Researcher: The target is a VOC family protein from Pseudomonadota, possibly a single domain of it, and the binder is a nanobody, numbered sequentially along its chain.

Target: MRSQDGQAPRWMYYIGVEDIDAAMEKIKAGGGQVLNGPHQIPGGEYSLHARDPQGAAFGLVGPRIAQR

Starting design: QVQLQESGGGLVQAGGSLRLSCTASGRTSSIYAMGWFRQAPGKDREFVAAIKWRTGSTDNAGSVKGRFTISRDNAKNTVYLQMNSLKPEDTAVYYCAAQGRLPGPIRIYGIYWGQGTQVTVSS

The predicted pose of the binder on its target:
């Protein structure tokens, strides 16, 4: 396995999901933590920031399923 | 990778109008949508209006529908928010935002924010 002398990431990205609320529940069930959001973004979908169980931060973007 | 510069904020009487501008620079070819958000003192940031870059399709929050219009000028990489019939409750810092999409098989977006411009509506 190769190691890298890493530079700090210069930008953050968001992974697209099909249902932001379902994804948020999967994060919590998997031992992660939602740090903020969901918040609406320019494309009309929602973003959130979260941390996985090992502490790595990530972002998601997806629609909110308007029903029920 | 995308830098946003807002302008056009200020003080205005209730019933008045303002036009906000936001100019994008950098990797503007990746822009998928641009929009405006606002944050009043003591409140969460809220969506105001957005425009999809390729189609020109717009969306407005219900609280500003009929009063605010978002538009764009492709040649200047600029979006505008025309705010009419302003009310004291429209007082907030207004933020321009852009959503870019990275090429590839997986949907990955960048989300970029301006520094904000103050809009104050006095009665």
């Amino acid at each position: 396995m190769r190691s890298q002398d890493g530079q700090a990431p210069r930008w953050m990205y968001y992974i697209g999901v099909e249902d932001i609320d379902a994804a948020m529940e999967k994060i919590k069930a998997g031992g992660g933590q939602v740090l903020n959001g969901p918040h609406q973004i320019p494309g009309g979908e929602y973003s959130l920031h979260a941390r996985d169980p090992q502490g790595a931060a990530f972002g998601l973007v997806g629609p909110r399923i308007a029903q029920r | 990778q995308v830098q946003l510069q807002e302008s056009g904020g200020g003080l205005v009487q209730a019933g008045g109008s303002l036009r906000l501008s936001c100019t994008a620079s950098g990797r503007t070819s990746s822009i998928y949508a641009m929009g405006w958000f606002r944050q009043a003192p003591g409140k969460d940031r809220e969506f105001v209006a957005a425009i999809k870059w390729r189609t020109g399709s717009t969306d407005n929050a219900g609280s500003v529908k009929g009063r605010f219009t978002i538009s764009r000028d492709n040649a200047k990489n600029t979006v505008y928010l025309q705010m009419n019939s302003l009310k004291p409750e429209d007082t907030a810092v207004y933020y321009c935002a852009a959503q870019g999409r990275l090429p590839g098989p997986i949907r990955i977006y960048g989300i970029y924010w301006g520094q904000g411009t103050q809009v104050t509506v006095s009665s």

How does this design sit on the target?

Modeller: It has no reliable placement, so its contacts are unknown. Every structure and effect we discuss is a prediction, with no binding measurements behind it. Each variant is compared with the reference, the best design so far.

Researcher: What happens with the binder mutations G35Y in CDR1 and I111V in CDR3?

Modeller: Neither original residue has a known partner. Predicted affinity falls, and with the pose still uncertain, contacts cannot say why.

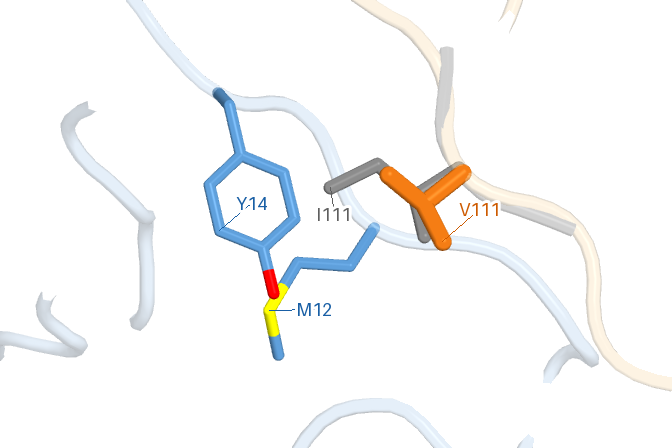
Binder mutation I111V near target M12 and Y14, with the old side chain gray, the new one orange and target residues blue. These views use one predicted model apiece and draw its polar contacts as dashes; the text follows the consensus of the predictions, so the two can differ.

Researcher: And Q99W alone, in CDR3?

Modeller: Q99 has no established contact. This variant is a poorer predicted binder. Trading an amide for a large aromatic ring leaves the binding site unresolved.

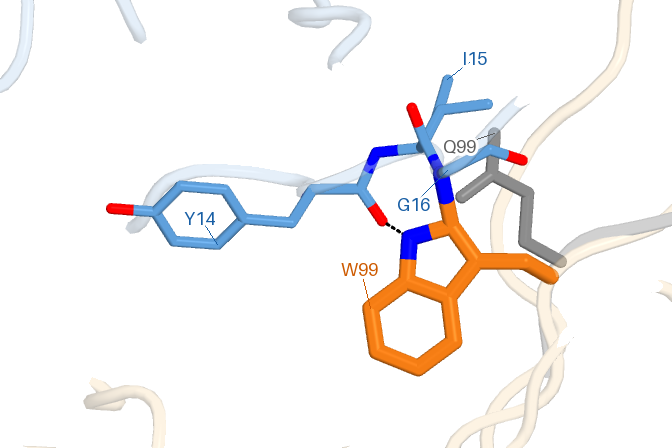
Q99W, shown with target Y14, I15 and G16.

Researcher: What about A33Q and G35K in CDR1, A50K in CDR2 and Y109M in CDR3?

Modeller: Their original contacts are unknown too. Together they are expected to reduce affinity. Three small residues become long and polar, but no dependable pose shows whether that matters.

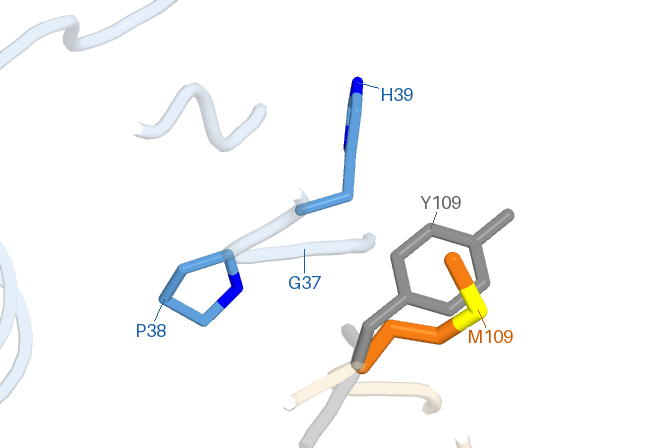
Y109M, shown with target G37, P38 and H39.

Researcher: Suppose A33L comes with the CDR3 mutations A98R, I108V and Y109W.

Modeller: Again I cannot assign partners to the old residues. Predicted binding is reduced, and the added bulk and charge bring no settled interface.

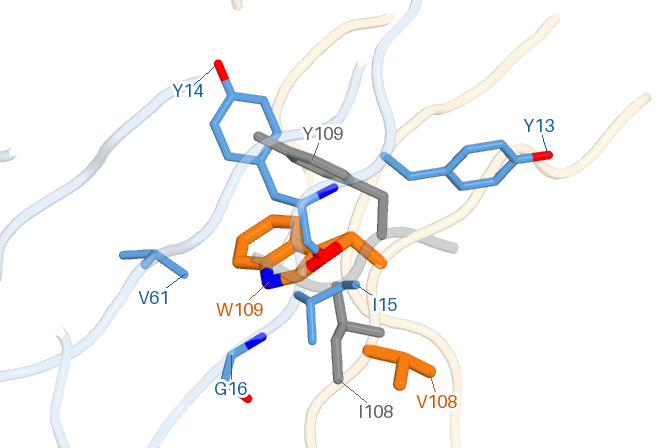
Y109W and I108V, shown with target Y13, Y14, I15, G16 and V61.

Researcher: How do two tryptophans fare, G35W and Y109W?

Modeller: They replace a glycine and a tyrosine with no known contacts. The variant is inferior by the score, and its placement is too doubtful to explain the loss.

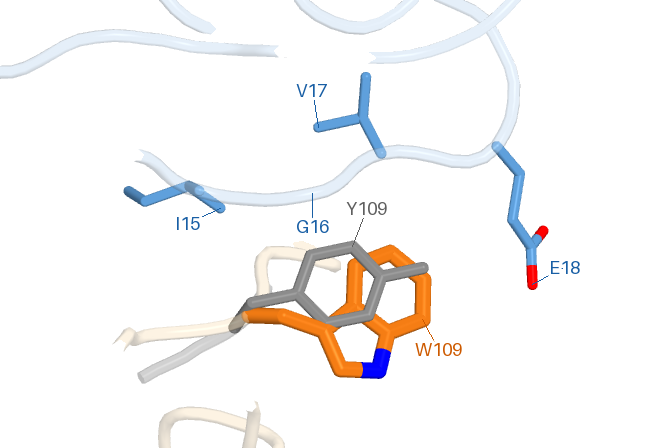
Y109W, shown with target I15, G16, V17 and E18.

Researcher: What does A50P do in CDR2?

Modeller: A50 has no defined partner, and predicted binding is essentially unchanged. The proline does rest against target G43 and G44, whose lack of side chains allows a close approach, but the starting design remains the reference.

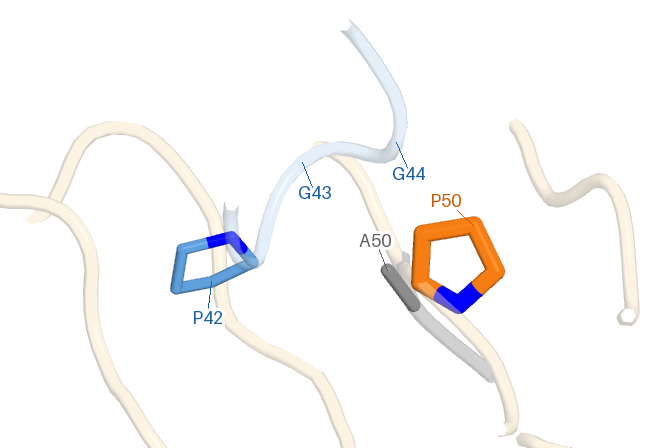
A50P, shown with target P42, G43 and G44.

Researcher: Take L102I, R107F, Y109P and I111V, all in CDR3.

Modeller: None of these positions has a trustworthy contact beforehand. Predicted affinity falls. The loop loses a positive charge and, through proline, a backbone hydrogen-bond donor, but the unresolved pose cannot implicate either.

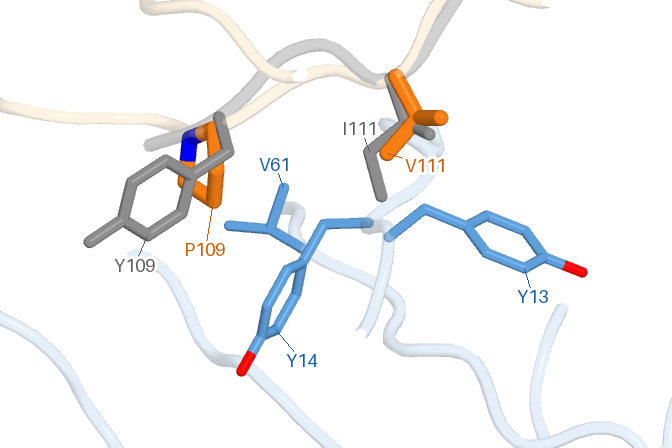
I111V and Y109P, shown with target Y13, Y14 and V61.

Researcher: And I108V by itself?

Modeller: I108 has no assigned contact. Trimming it by one carbon leaves predicted binding about the same and the placement uncertain, so the reference stays.

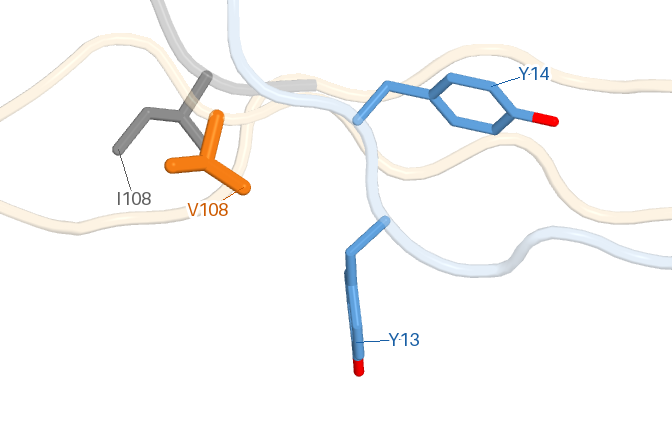
I108V, shown with target Y13 and Y14.

Researcher: What about Q99E, which turns the CDR3 amide into an acid?

Modeller: From a glutamine with no known partner, this mutation is expected to enhance affinity, and the variant becomes the reference. The nanobody now has a defined pose. E99 lies against target I41 and P42 and hydrogen-bonds to the backbone of G43. A carboxylate is a strong acceptor for a backbone NH, which may outweigh repulsion from nearby target E45.

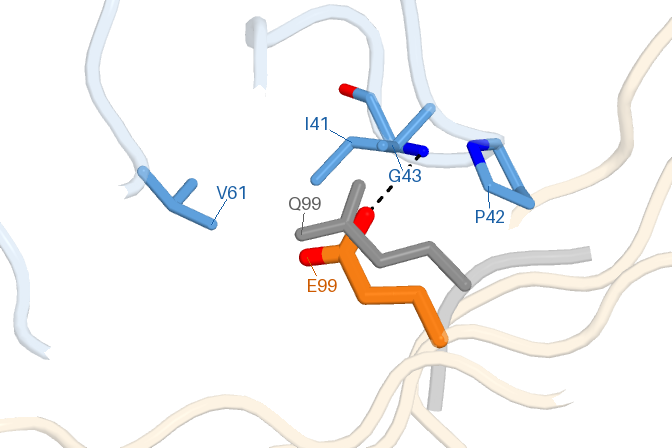
Q99E, shown with target I41, P42, G43 and V61.

Researcher: On that reference, what about D59F in CDR2 with A97Y, E99V and I111F in CDR3?

Modeller: D59 grazes target Q40, A97 rests on P42, and E99 holds the I41 to G43 stretch. I111 packs against Y14 and I41 and has a backbone hydrogen bond with M12. The variant is a poorer predicted binder and has no clear pose. Valine cannot make the glutamate's hydrogen bond, and the new rings may crowd the interface, though these effects cannot be separated.

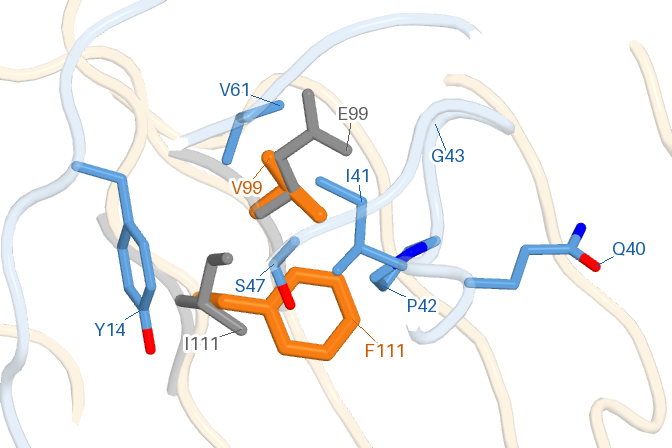
I111F and E99V, shown with target Y14, Q40, I41, P42, G43, S47 and V61.

Researcher: How about A50M with Y109F?

Modeller: A50 touches target P42. Y109 pairs its backbone with Y14, lies over G16 and V61, and hydrogen-bonds to E45. Predicted affinity falls sharply, and the placement becomes unreliable. Losing the tyrosine hydroxyl or enlarging residue 50 could contribute, but neither change is isolated.

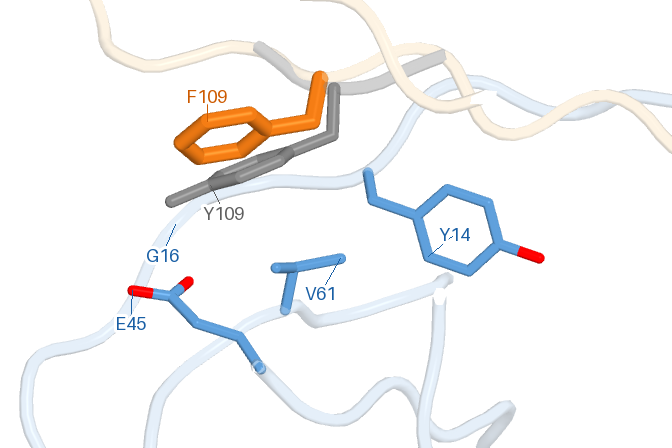
Y109F, shown with target Y14, G16, E45 and V61.

Researcher: And if A50M and Y109F come with G110E and I111L in CDR3?

Modeller: G110 only brushes target M12 and Y13, while I111 sits against Y14 and I41 and bonds to the M12 backbone. Predicted binding is improved, and all four mutations enter the reference. M50 reaches P42 and G43. F109 keeps its backbone pairing and packing without the E45 bond. E110 packs against Y13, and L111 retains Y14 and I41 but loses the M12 bond. So G110E and I111L, as a pair, offset the other two mutations, perhaps by seating CDR3 better along the target.

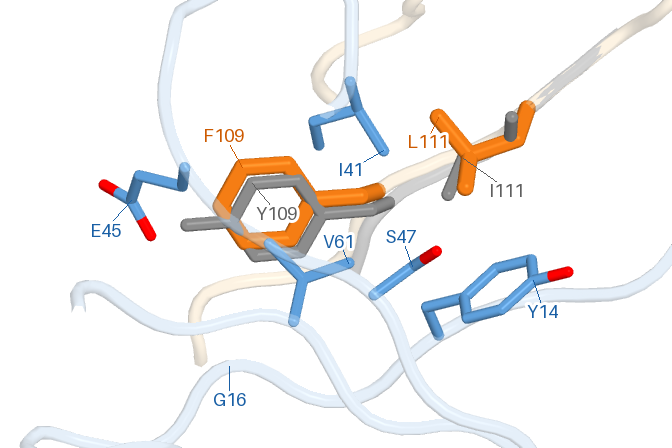
Y109F and I111L, shown with target Y14, G16, I41, E45, S47 and V61.

Researcher: What do R107D and F109L do in that loop?

Modeller: R107 pairs its backbone with target G16, hydrogen-bonds to the V17 backbone and forms a salt bridge with E45. F109 pairs with Y14 and covers G16 and V61. This variant is far inferior by the score, with no dependable pose. Aspartate would put a negative charge near E45, and leucine lacks the flat ring, so either could be responsible.

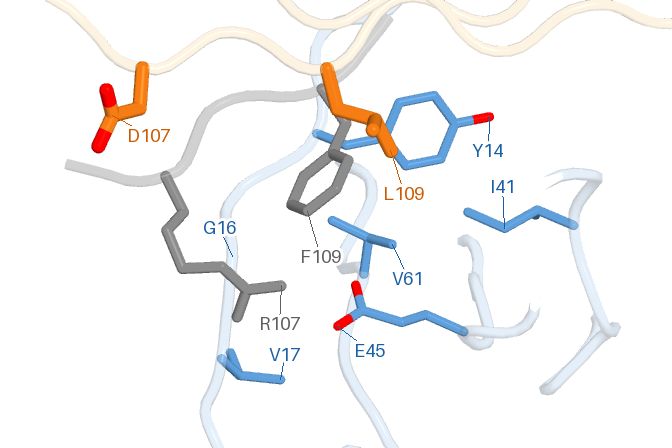
F109L and R107D, shown with target Y14, G16, V17, I41, E45 and V61.

Researcher: Suppose F109Y and L111I restore those two original residues.

Modeller: F109 lies on target G16 and V61, and L111 on Y14 and I41. The reversal is expected to reduce affinity. Both positions keep their packing, and Y109 regains the hydrogen bond to E45. However, binder R107 loses its bond to V17, and binder E99 again sits close to the like-charged E45. Those shifts may cost more than the hydroxyl provides, so F109 and L111 stay.

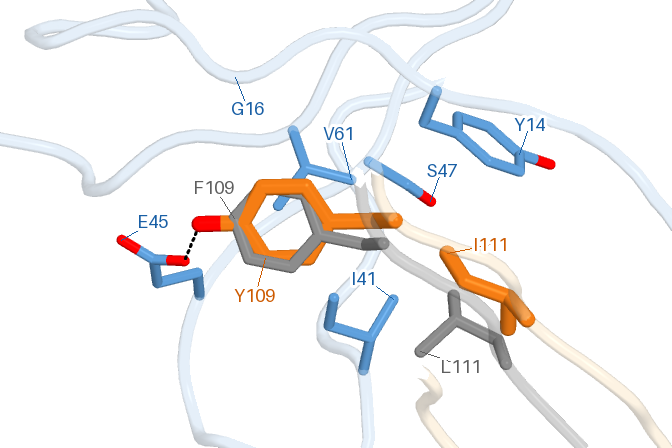
F109Y and L111I, shown with target Y14, G16, I41, E45, S47 and V61.

Researcher: What about E99D with L111M?

Modeller: E99 packs against target I41 and P42 and bonds to G43, while L111 contacts Y14 and I41. Predicted binding is greatly reduced, and the pose is no longer clear. Aspartate keeps the charge but may be too short to reach G43, and flexible methionine may fit less snugly than leucine.

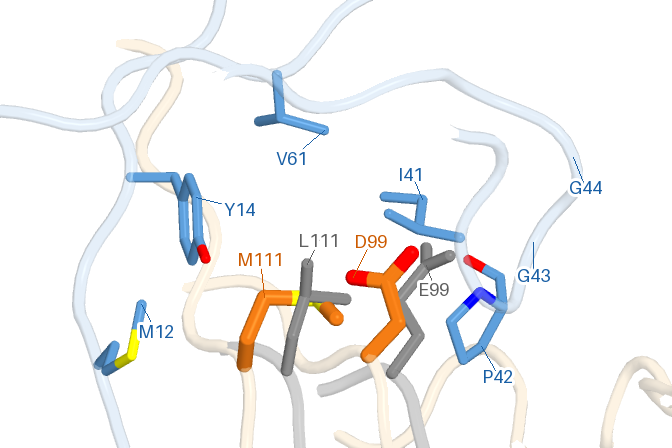
L111M and E99D, shown with target M12, Y14, I41, P42, G43, G44 and V61.

Researcher: And E99W together with L102R, also in CDR3?

Modeller: E99 has those same contacts, and L102 leans on target Y13. This is a much poorer predicted binder, without a settled placement. Tryptophan removes the acceptor for G43, and it also fared poorly alone in the starting design. Arginine puts a charge on a nonpolar contact, which could add to the loss.

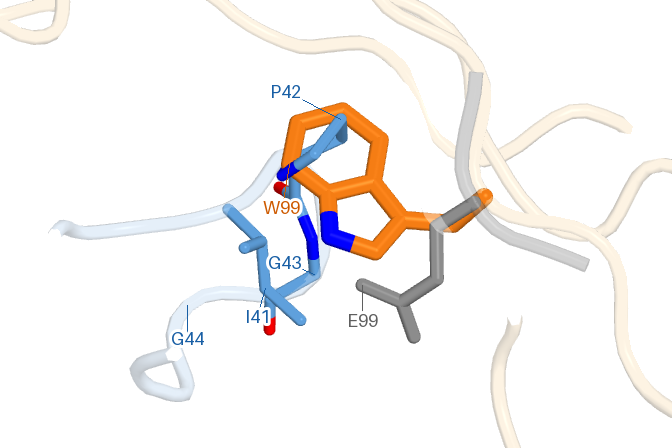
E99W, shown with target I41, P42, G43 and G44.

Researcher: How do M34Y in CDR1 and I106P in CDR3 fare?

Modeller: Both are marginal to the interface, with M34 skimming target P42 and I106 skimming I15. Predicted affinity rises, and the reference takes both mutations. Y34 still only grazes P42 and P106 has no consistent target contact, but binder R107 now packs against G16. Proline might stiffen the loop beside R107, though the direct contacts explain little and neither mutation can take sole credit.

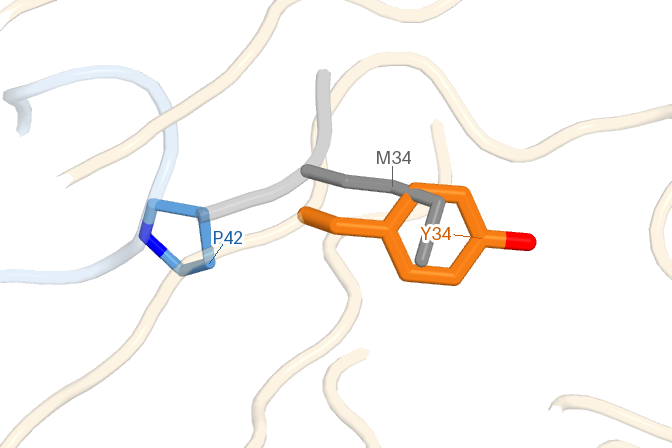
M34Y, shown with target P42.

Researcher: What happens with R101S and R107S in CDR3?

Modeller: R101 has just a glancing contact with target E45. R107 forms the salt bridge to it, packs on G16 and bonds to the G16 and V17 backbones. Predicted affinity falls steeply, and the nanobody has no reliable position. Serine is too short and uncharged to replace that bridge, although losing the charge of R101 may matter too.

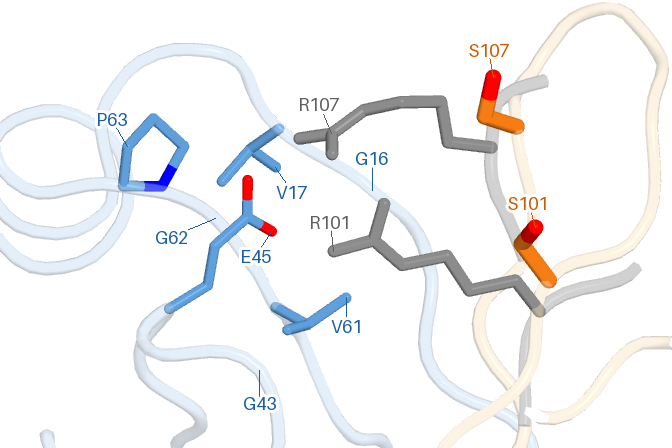
R107S and R101S, shown with target G16, V17, G43, E45, V61, G62 and P63.

Researcher: Which design is best overall?

Modeller: The one carrying M34Y, A50M, Q99E, I106P, Y109F, G110E and I111L. It is a far better predicted binder than the start, with moderate confidence in its interface.

Final design: QVQLQESGGGLVQAGGSLRLSCTASGRTSSIYAYGWFRQAPGKDREFVAMIKWRTGSTDNAGSVKGRFTISRDNAKNTVYLQMNSLKPEDTAVYYCAAEGRLPGPPRIFELYWGQGTQVTVSS

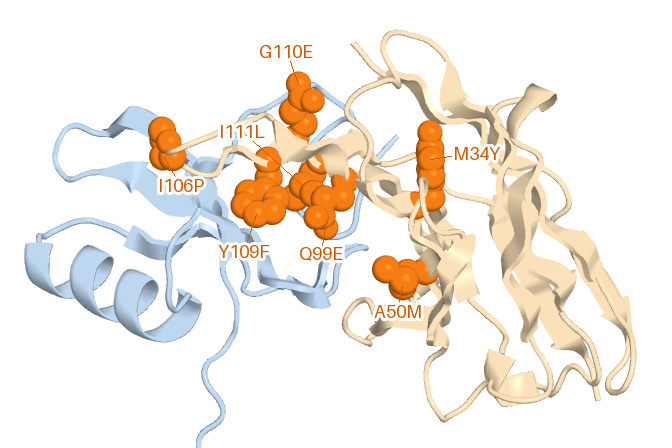
The whole final complex, with the target pale blue, the binder pale orange and side chains that differ from the start as orange spheres.

Researcher: So what does this target want from a binder?

Modeller: The predictions favor a CDR3 running along the target's Y14 to G16 strand, paired through the backbones of binder residues 107 and 109. They favor arginine at 107 to meet target E45, phenylalanine at 109 over G16 and V61, and leucine at 111 against Y14 and I41. Alongside, binder L102, I108 and E110 pack against target Y13. E110 also hydrogen-bonds to target W11, which binder Q1 and Y112 touch as well.

The other anchor is the target's Q40 to G43 stretch. Here the predictions favor glutamate at binder position 99, reaching the G43 backbone, and this is the only gain traced to a single mutation. Binder A33, F37, M50 and A97 provide nonpolar packing around target P42, while framework F37 and F47 contact Q40.

They disfavor tryptophan at 99 and, on evidence from combined mutations only, shorter residues at 99, loss of the arginine at 107 and loss of the aromatic ring at 109. Positions 50 and 109 to 111 are best judged together, since mutations that reduce predicted affinity in one setting can belong to an improvement in another.